The starting design was a 119-residue nanobody directed against a DUF2218 domain-containing protein from Gammaproteobacteria.

Target sequence: MLKTHALIVTASPSLHMKKLCRHFSHKLEVSFDDHQGEIHFPMGLTRLEVRDQTLVLEGQADDEAQLERLQQVTADHLLRFARKEPLTIDWQPGAPAAHSTAGDA

Starting nanobody: EVQLVESGGGLVQPGGSLRLSCAASGFEGGLLSMSWVRQAPGKGLEWVATISSSGGTIDYVDSVKGRFTISRDNAKKSLYLQMNSLRAEDTAVYYCAKLSVLSGGILSRGQGTLVTVSS

Predicted starting complex, target first:
């Protein structure tokens, strides 16, 4: 099992997340609210979380090939839906950093 | 706006059983991963169990494995905790919680339901 993440700086993180989740919701198992979501793709799992002015993505898949496909489907749709606001999506290996500061440990 | 309401707490003898319920509302889509957390008198919050949105992945703190069972009914938007073989150390206020899908931190919880295990 491999993980990847990306941090997307945007003024509208909940909007972008909900557009993505709604798009897939009648095709795939999807759950979401205003602040977080899960999309169960055939090749893996995409988790999304709103953190202030950032949309945090985590991808999880069984191997590198599946992870690359998951990254591609997630990023392509986010970028396609954000025609008016260019997003930068830079995938990094591993899980994203913890959401909260020292008080949550 | 997410709302969570716990019920089913009470006084029970050691070795007894209780079933906790949580009614969830205010979700736009399906329910996400949900958890039970508890707070013993004078102590901090302790995570107890988590169940994934589909119910396919379940995890428990070691101290309750084999005794507690978490379950969900997505049609009713409800979460349950079946507690068997209760011990005095299980005495706590139990909360149904929505956790961050990434960090596991508590995003929201209900008012709680008190479970007292005493002779």

All complexes were modelled, and all binding outcomes were predicted from them rather than measured. Residues are numbered sequentially along each chain, without an antibody numbering scheme.

The nanobody sat mainly on the target's β-strands. In CDR1, L32 lay against target S31, F32, Q36, G37 and E38, while E28 formed a salt bridge with target R22 but came near the like-charged D34. S53 of CDR2 hydrogen-bonded to target E38. In CDR3, K98 paired with target D33 and S100 hydrogen-bonded to target E49. Beside them, V101 rested on target Q36, E38 and R47, and L102 on target R47, E49, V56 and E58. Each mutant was built from and compared with the best design to that point, termed the reference.

## Mutant 1: E28W and L102M

With E28W and L102M, the nanobody was predicted to bind more weakly than the starting design. Tryptophan removed the charge that had paired with target R22, and methionine put a more flexible chain where leucine had packed. No reliable pose emerged to show which mattered.

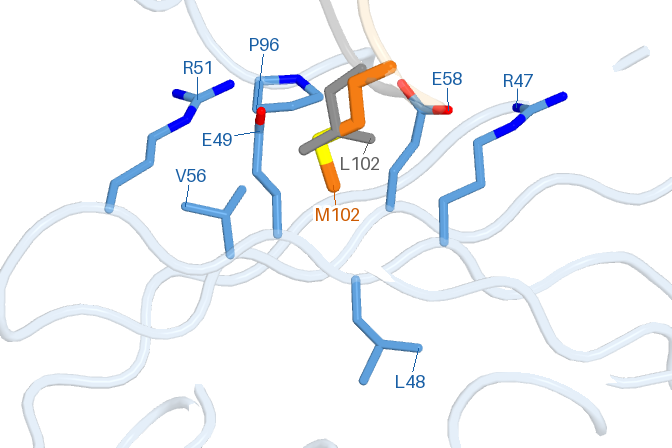
L102M near target R47, E49, V56 and E58, with the old side chain gray, the new one orange and target residues blue. Here and below, any dashes link polar atoms that lie close in one sampled model; the description keeps to bonds found in a majority of the models.

## Mutant 2: S33T and S103T

Predicted affinity with S33T and S103T improved over the reference. Binder S33 had only grazed target E38, whereas T33 made backbone and side-chain hydrogen bonds to it and packed against target R47. Position 103 remained peripheral. The pose shifted, moving binder V101 from target Q36 and E38 toward E49 and E58. Threonine's added methyl may have helped orient its hydroxyl, although the replacements were not separated here. Both were carried forward.

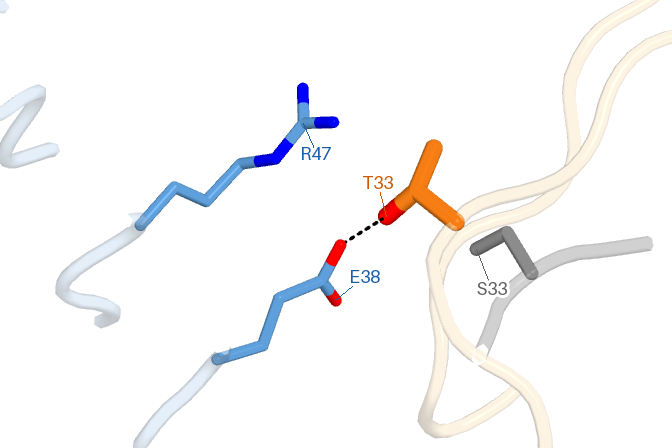
S33T beside target E38 and R47.

## Mutant 3: L31S and L32K

L31S and L32K sent predicted binding sharply down. Binder L31 had made little contact, but L32 had covered target S31, Q36, G37 and E38. Placing a charged lysine in that packed site was plausibly costly, though the mutant could not be positioned with confidence and L31S may have contributed.

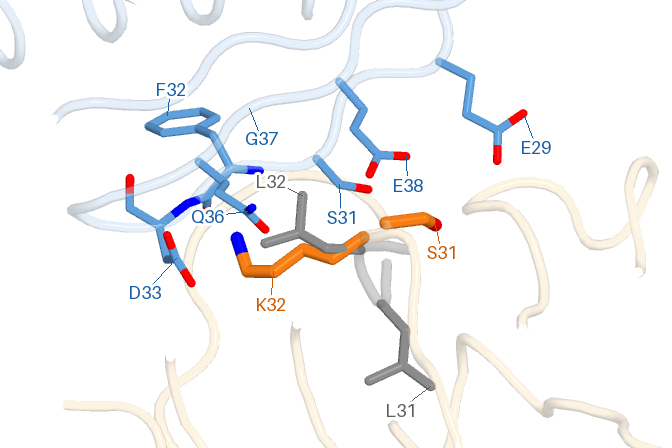
L31S and L32K, overlaid on the reference pose, with target S31, F32, Q36 and E38.

## Mutant 4: L102I and T103S

Introducing L102I and T103S loosened the predicted grip on the target. Leucine had lain against target R51 and V56; isoleucine met R47, V56, E58 and P96, while binder S103 found no stable partner. The pose shifted, and the lost backbone hydrogen bonds from binder T33 to target E38 and binder V101 to target E49 may have outweighed the new packing.

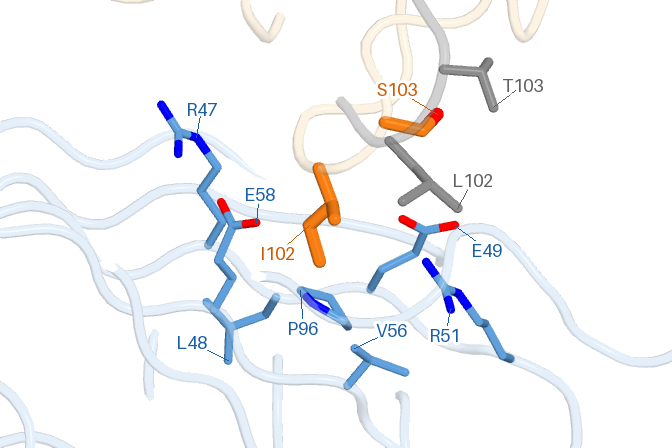
L102I and T103S near target R47, R51, V56 and P96, with the reference overlaid on the new pose.

## Mutant 5: T103S

T103S alone was predicted to reduce affinity. Threonine's light contacts with target R51, A97 and A98 disappeared, and the nanobody shifted. Binder E28 regained its salt bridge with target R22, but binder T33 lost its hold on target E38 and R47. A peripheral residue thus appeared to influence how another loop was seated.

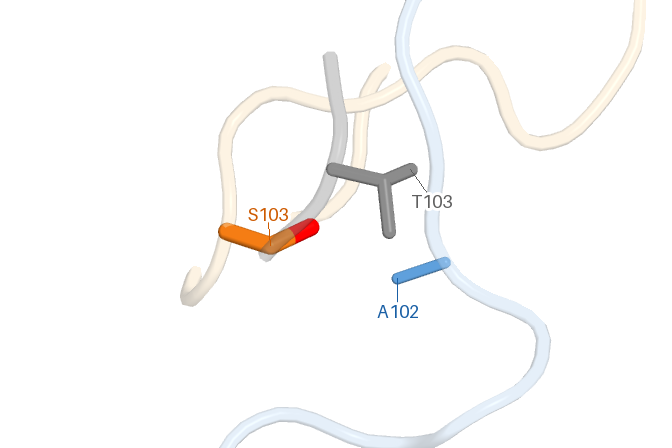
T103S with target A102, the reference overlaid on the new pose.

## Mutant 6: F27T and T33D

After F27T and T33D, computed affinity was greatly reduced. Binder position 27 exchanged packing on target D33 for a hydrogen bond to the backbone of target F32. At binder position 33, hydrogen bonds to target E38 gave way to a nearby like charge, and the pose shifted. Repulsion and lost aromatic packing were both plausible causes.

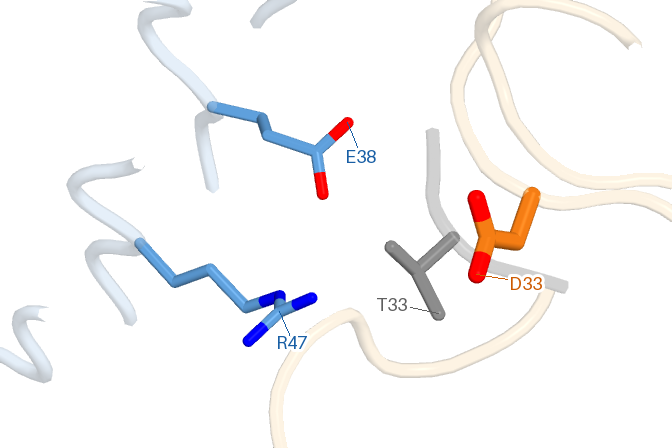
T33D beside target E38 and R47.

## Mutant 7: G29L and T103A

The mutant carrying G29L and T103A was predicted to bind far more weakly than the reference. Both original residues had only brushed the target, and no dependable pose was obtained, so contacts did not explain the loss. Glycine may have permitted a CDR1 conformation unfavorable for leucine.

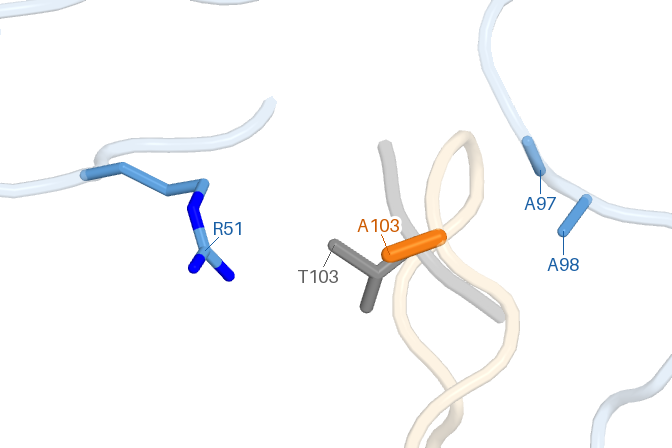
T103A, overlaid on the reference pose, with target R51, A97 and A98.

## Mutant 8: K98H and G104T

K98H with G104T brought a steep decline in predicted affinity. Binder K98 had formed a salt bridge with target D33 and leaned on Q36, while binder G104 had skimmed target A97. Histidine, shorter and mostly neutral, would probably not sustain the bridge, but the mutant's placement was uncertain and losing glycine could also have strained CDR3.

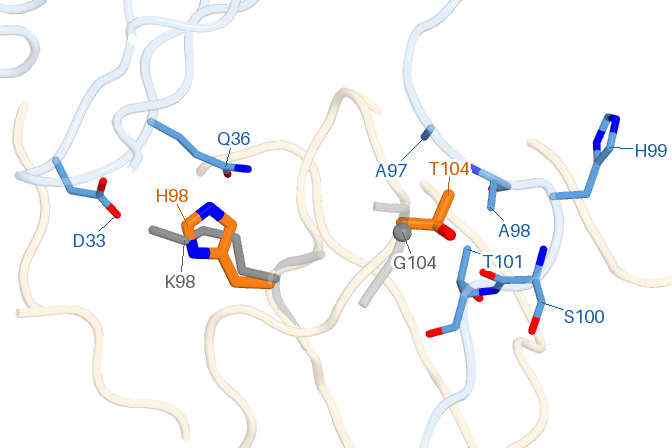
K98H and G104T, overlaid on the reference pose, with target D33, Q36 and A97.

## Mutant 9: V101Y and T103L

With V101Y and T103L, modelled binding went down. Tyrosine kept valine's backbone hydrogen bond to target E49, but left E58 and P96 and reached Q36, L48 and E38, hydrogen-bonding to the last. Binder L103 packed against target R51, which threonine had only grazed. The added contacts offered no clear explanation for the decline.

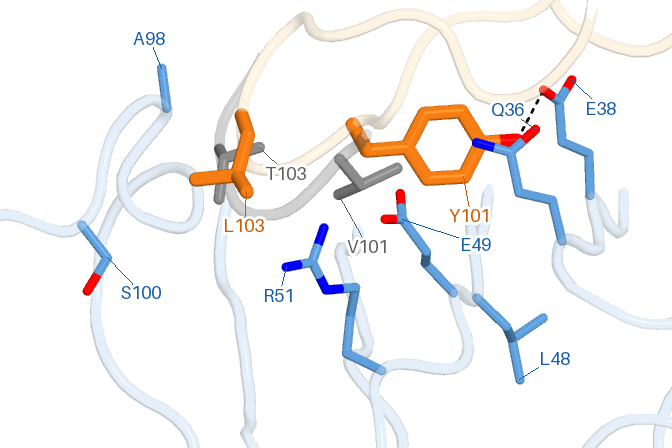
V101Y and T103L among target Q36, E38, L48, E49 and R51.

## Mutant 10: S100N and G104N

Placing S100N and G104N in the reference weakened its predicted hold. Binder N100 hydrogen-bonded to target E49 as serine had, while binder N104 lost glycine's faint contact with target A97. The nanobody adopted a different pose, suggesting that one or both larger side chains fitted the earlier arrangement poorly.

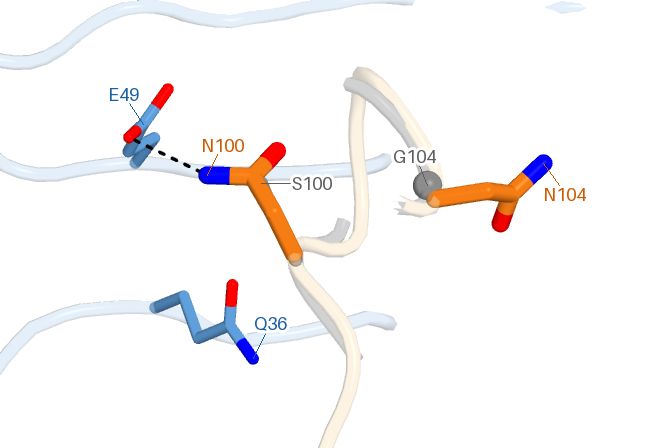
S100N and G104N with target Q36 and E49, the reference overlaid on the new pose.

## Mutant 11: S100N and V101K

S100N with V101K was predicted to be strongly detrimental to affinity. No trustworthy pose resulted. Valine had packed against target R47, E49, E58 and P96. Despite the two glutamates there, lysine may have suffered from partial burial near the arginine, although its effect could not be separated from that of S100N.

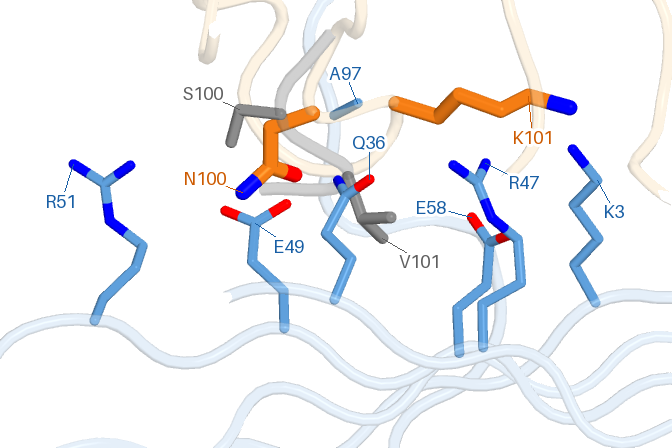
S100N and V101K, overlaid on the reference pose, with target R47, E49, R51 and E58.

## Mutant 12: S100T and V101L

Expected affinity fell after S100T and V101L. Threonine lost serine's hydrogen bond to target E49. Leucine preserved most of valine's contacts, gaining target L48 but giving up P96. The missing hydrogen bond was a plausible cost, though neither replacement was tested alone.

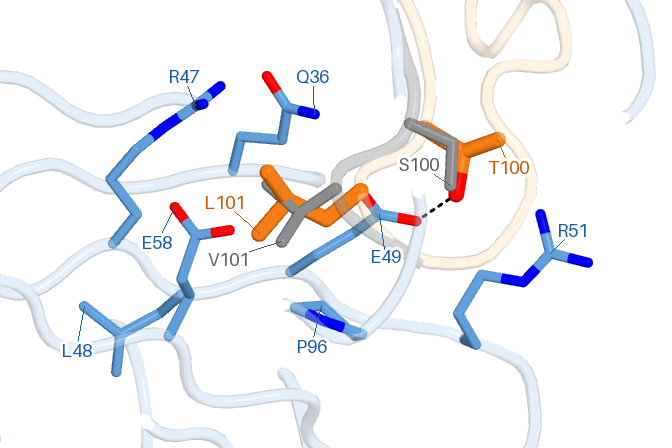
S100T and V101L near target R47, L48, E49 and E58.

## Mutant 13: G30T and S53G

With G30T and S53G, the nanobody was computed to bind much more weakly. Binder T30 kept the backbone hydrogen bond to target S31 and added one to V30. Glycine at binder position 53, however, lacked the hydroxyl that had bonded to target E38 and H40. That loss was the visible defect, though threonine may also have strained CDR1.

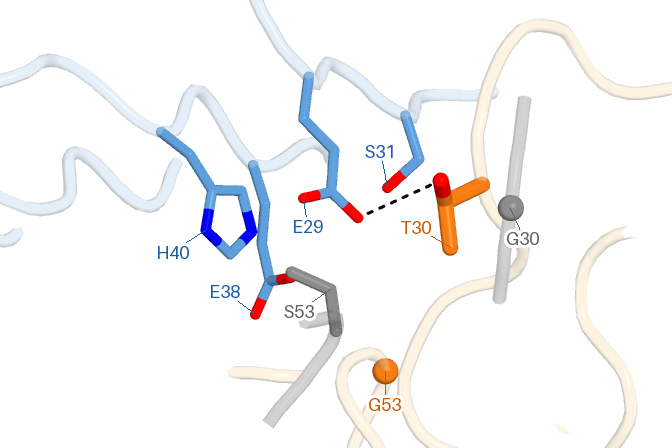
G30T and S53G with target E29, S31, E38 and H40.

## Mutant 14: E28Y and T103S

E28Y with T103S gave an improvement in predicted affinity. Tyrosine retained glutamate's packing and backbone hydrogen bond with target F32 and also reached S25 on a target helix. Binder S103 again made no lasting contact. Because T103S alone had been unfavorable, the gain pointed to E28Y, probably through the ring's broader packing. Both replacements entered the reference.

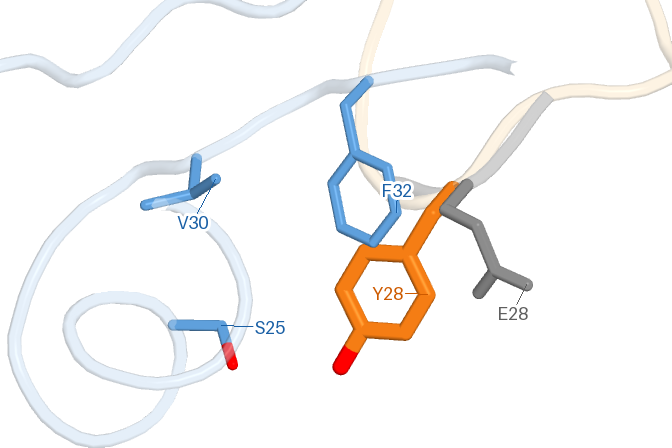
E28Y beside target S25, V30 and F32.

## Mutant 15: L102I

L102I moved predicted binding down from the new reference. Isoleucine kept leucine's contact with target R51 and added V56, so lost contacts did not account for the result. Branching closer to the backbone may have suited this part of CDR3 less well.

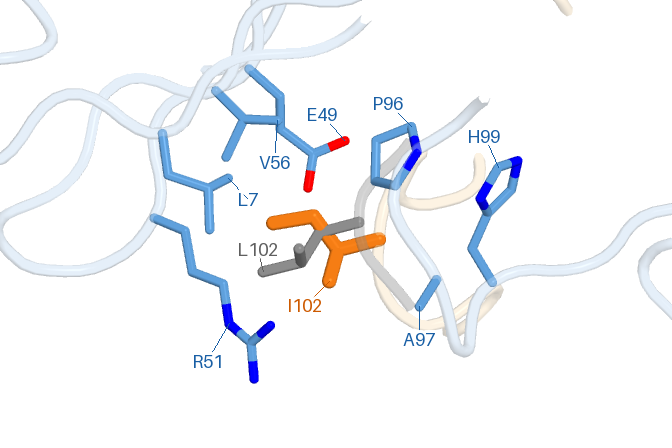
L102I near target E49, R51, V56 and P96.

## Mutant 16: Y28R

Introducing Y28R greatly loosened the predicted grip. Tyrosine had packed against target S25 and F32, whereas the arginine mutant had no well-defined pose. A flexible, positive side chain probably replaced the ring poorly and may have been repelled by target R22.

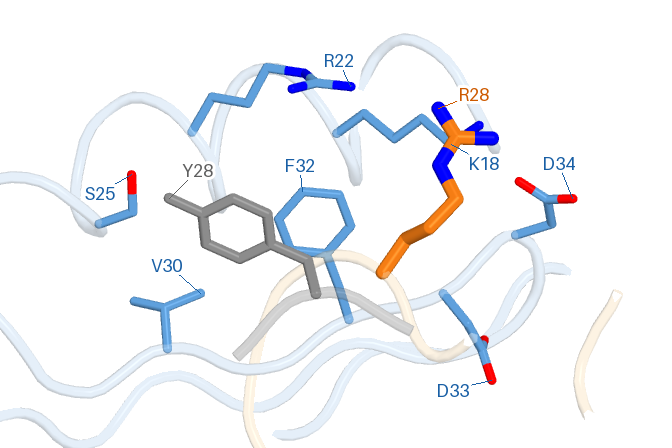
Y28R, overlaid on the reference pose, with target K18, R22, S25 and F32.

## Mutant 17: S100E and L102F

S100E and L102F together were predicted to reduce affinity severely. Glutamate put a negative charge where serine had hydrogen-bonded to target E49, and phenylalanine added bulk where leucine had met target R51. Without a reliable pose, repulsion and crowding both remained conjectures.

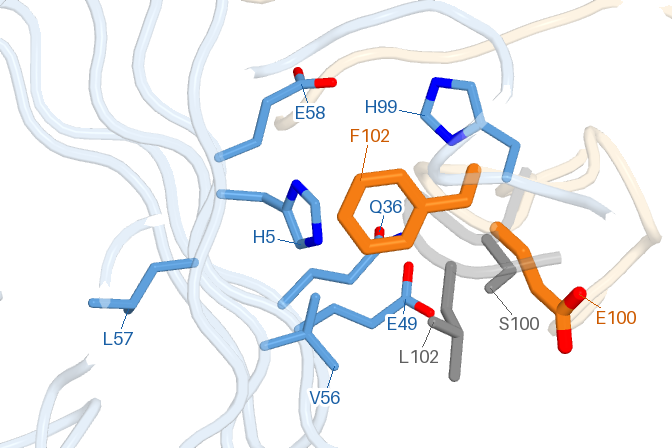
S100E and L102F with target Q36, E49, V56 and E58.

## Mutant 18: V101F

After V101F, predicted affinity improved. Phenylalanine kept valine's packing on target R47, E58 and P96 and its backbone hydrogen bond to E49, and extended the packing to L48, E49 and V56. Binder T33 lost its contact with target R47. The ring apparently suited a surface formed by nonpolar residues and the aliphatic stems of charged ones, and the replacement was retained.

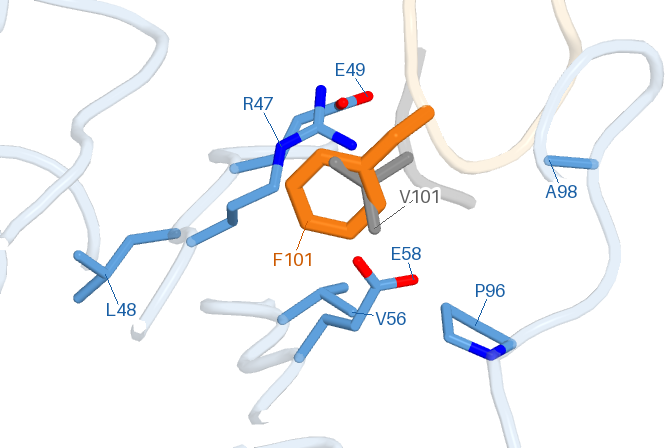
V101F among target R47, L48, E49, V56, E58 and P96.

## The resulting design and the target's preferences

Mutant 18 was the best design overall. It differed from the start by E28Y, S33T and V101F, position 103 having returned to serine. It was predicted to bind far better than the start, with moderate confidence in the modelled interface.

Final nanobody: EVQLVESGGGLVQPGGSLRLSCAASGFYGGLLTMSWVRQAPGKGLEWVATISSSGGTIDYVDSVKGRFTISRDNAKKSLYLQMNSLRAEDTAVYYCAKLSFLSGGILSRGQGTLVTVSS

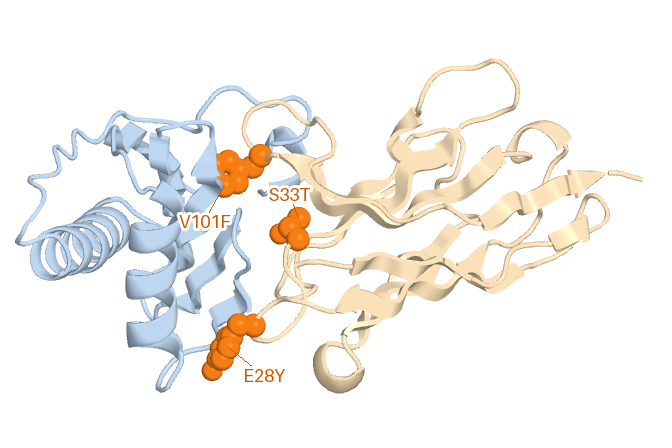
The final complex, with the target pale blue, the binder pale orange and side chains that differ from the start as orange spheres.

The predictions favored two aromatic contacts: binder Y28 against target S25 and F32, and binder F101 across the patch around target R47, V56 and P96. A ring did not guarantee a gain, since tryptophan at 28 and tyrosine at 101 each belonged to an unfavorable pair. Leucines at binder positions 32 and 102 supplied further packing, with leucine preferred to isoleucine at 102.

The target's acidic residues were best met by small hydroxyl side chains or a complementary charge: binder T33 and S53 at target E38, binder S100 at target E49, and binder K98 at target D33. This evidence came from paired replacements and was less certain for any single position. The predictions disfavored designs with acids at binder positions 33 or 100, positive charges at 28, 32 or 101, or larger residues in place of the loop glycines at 29, 30 and 104.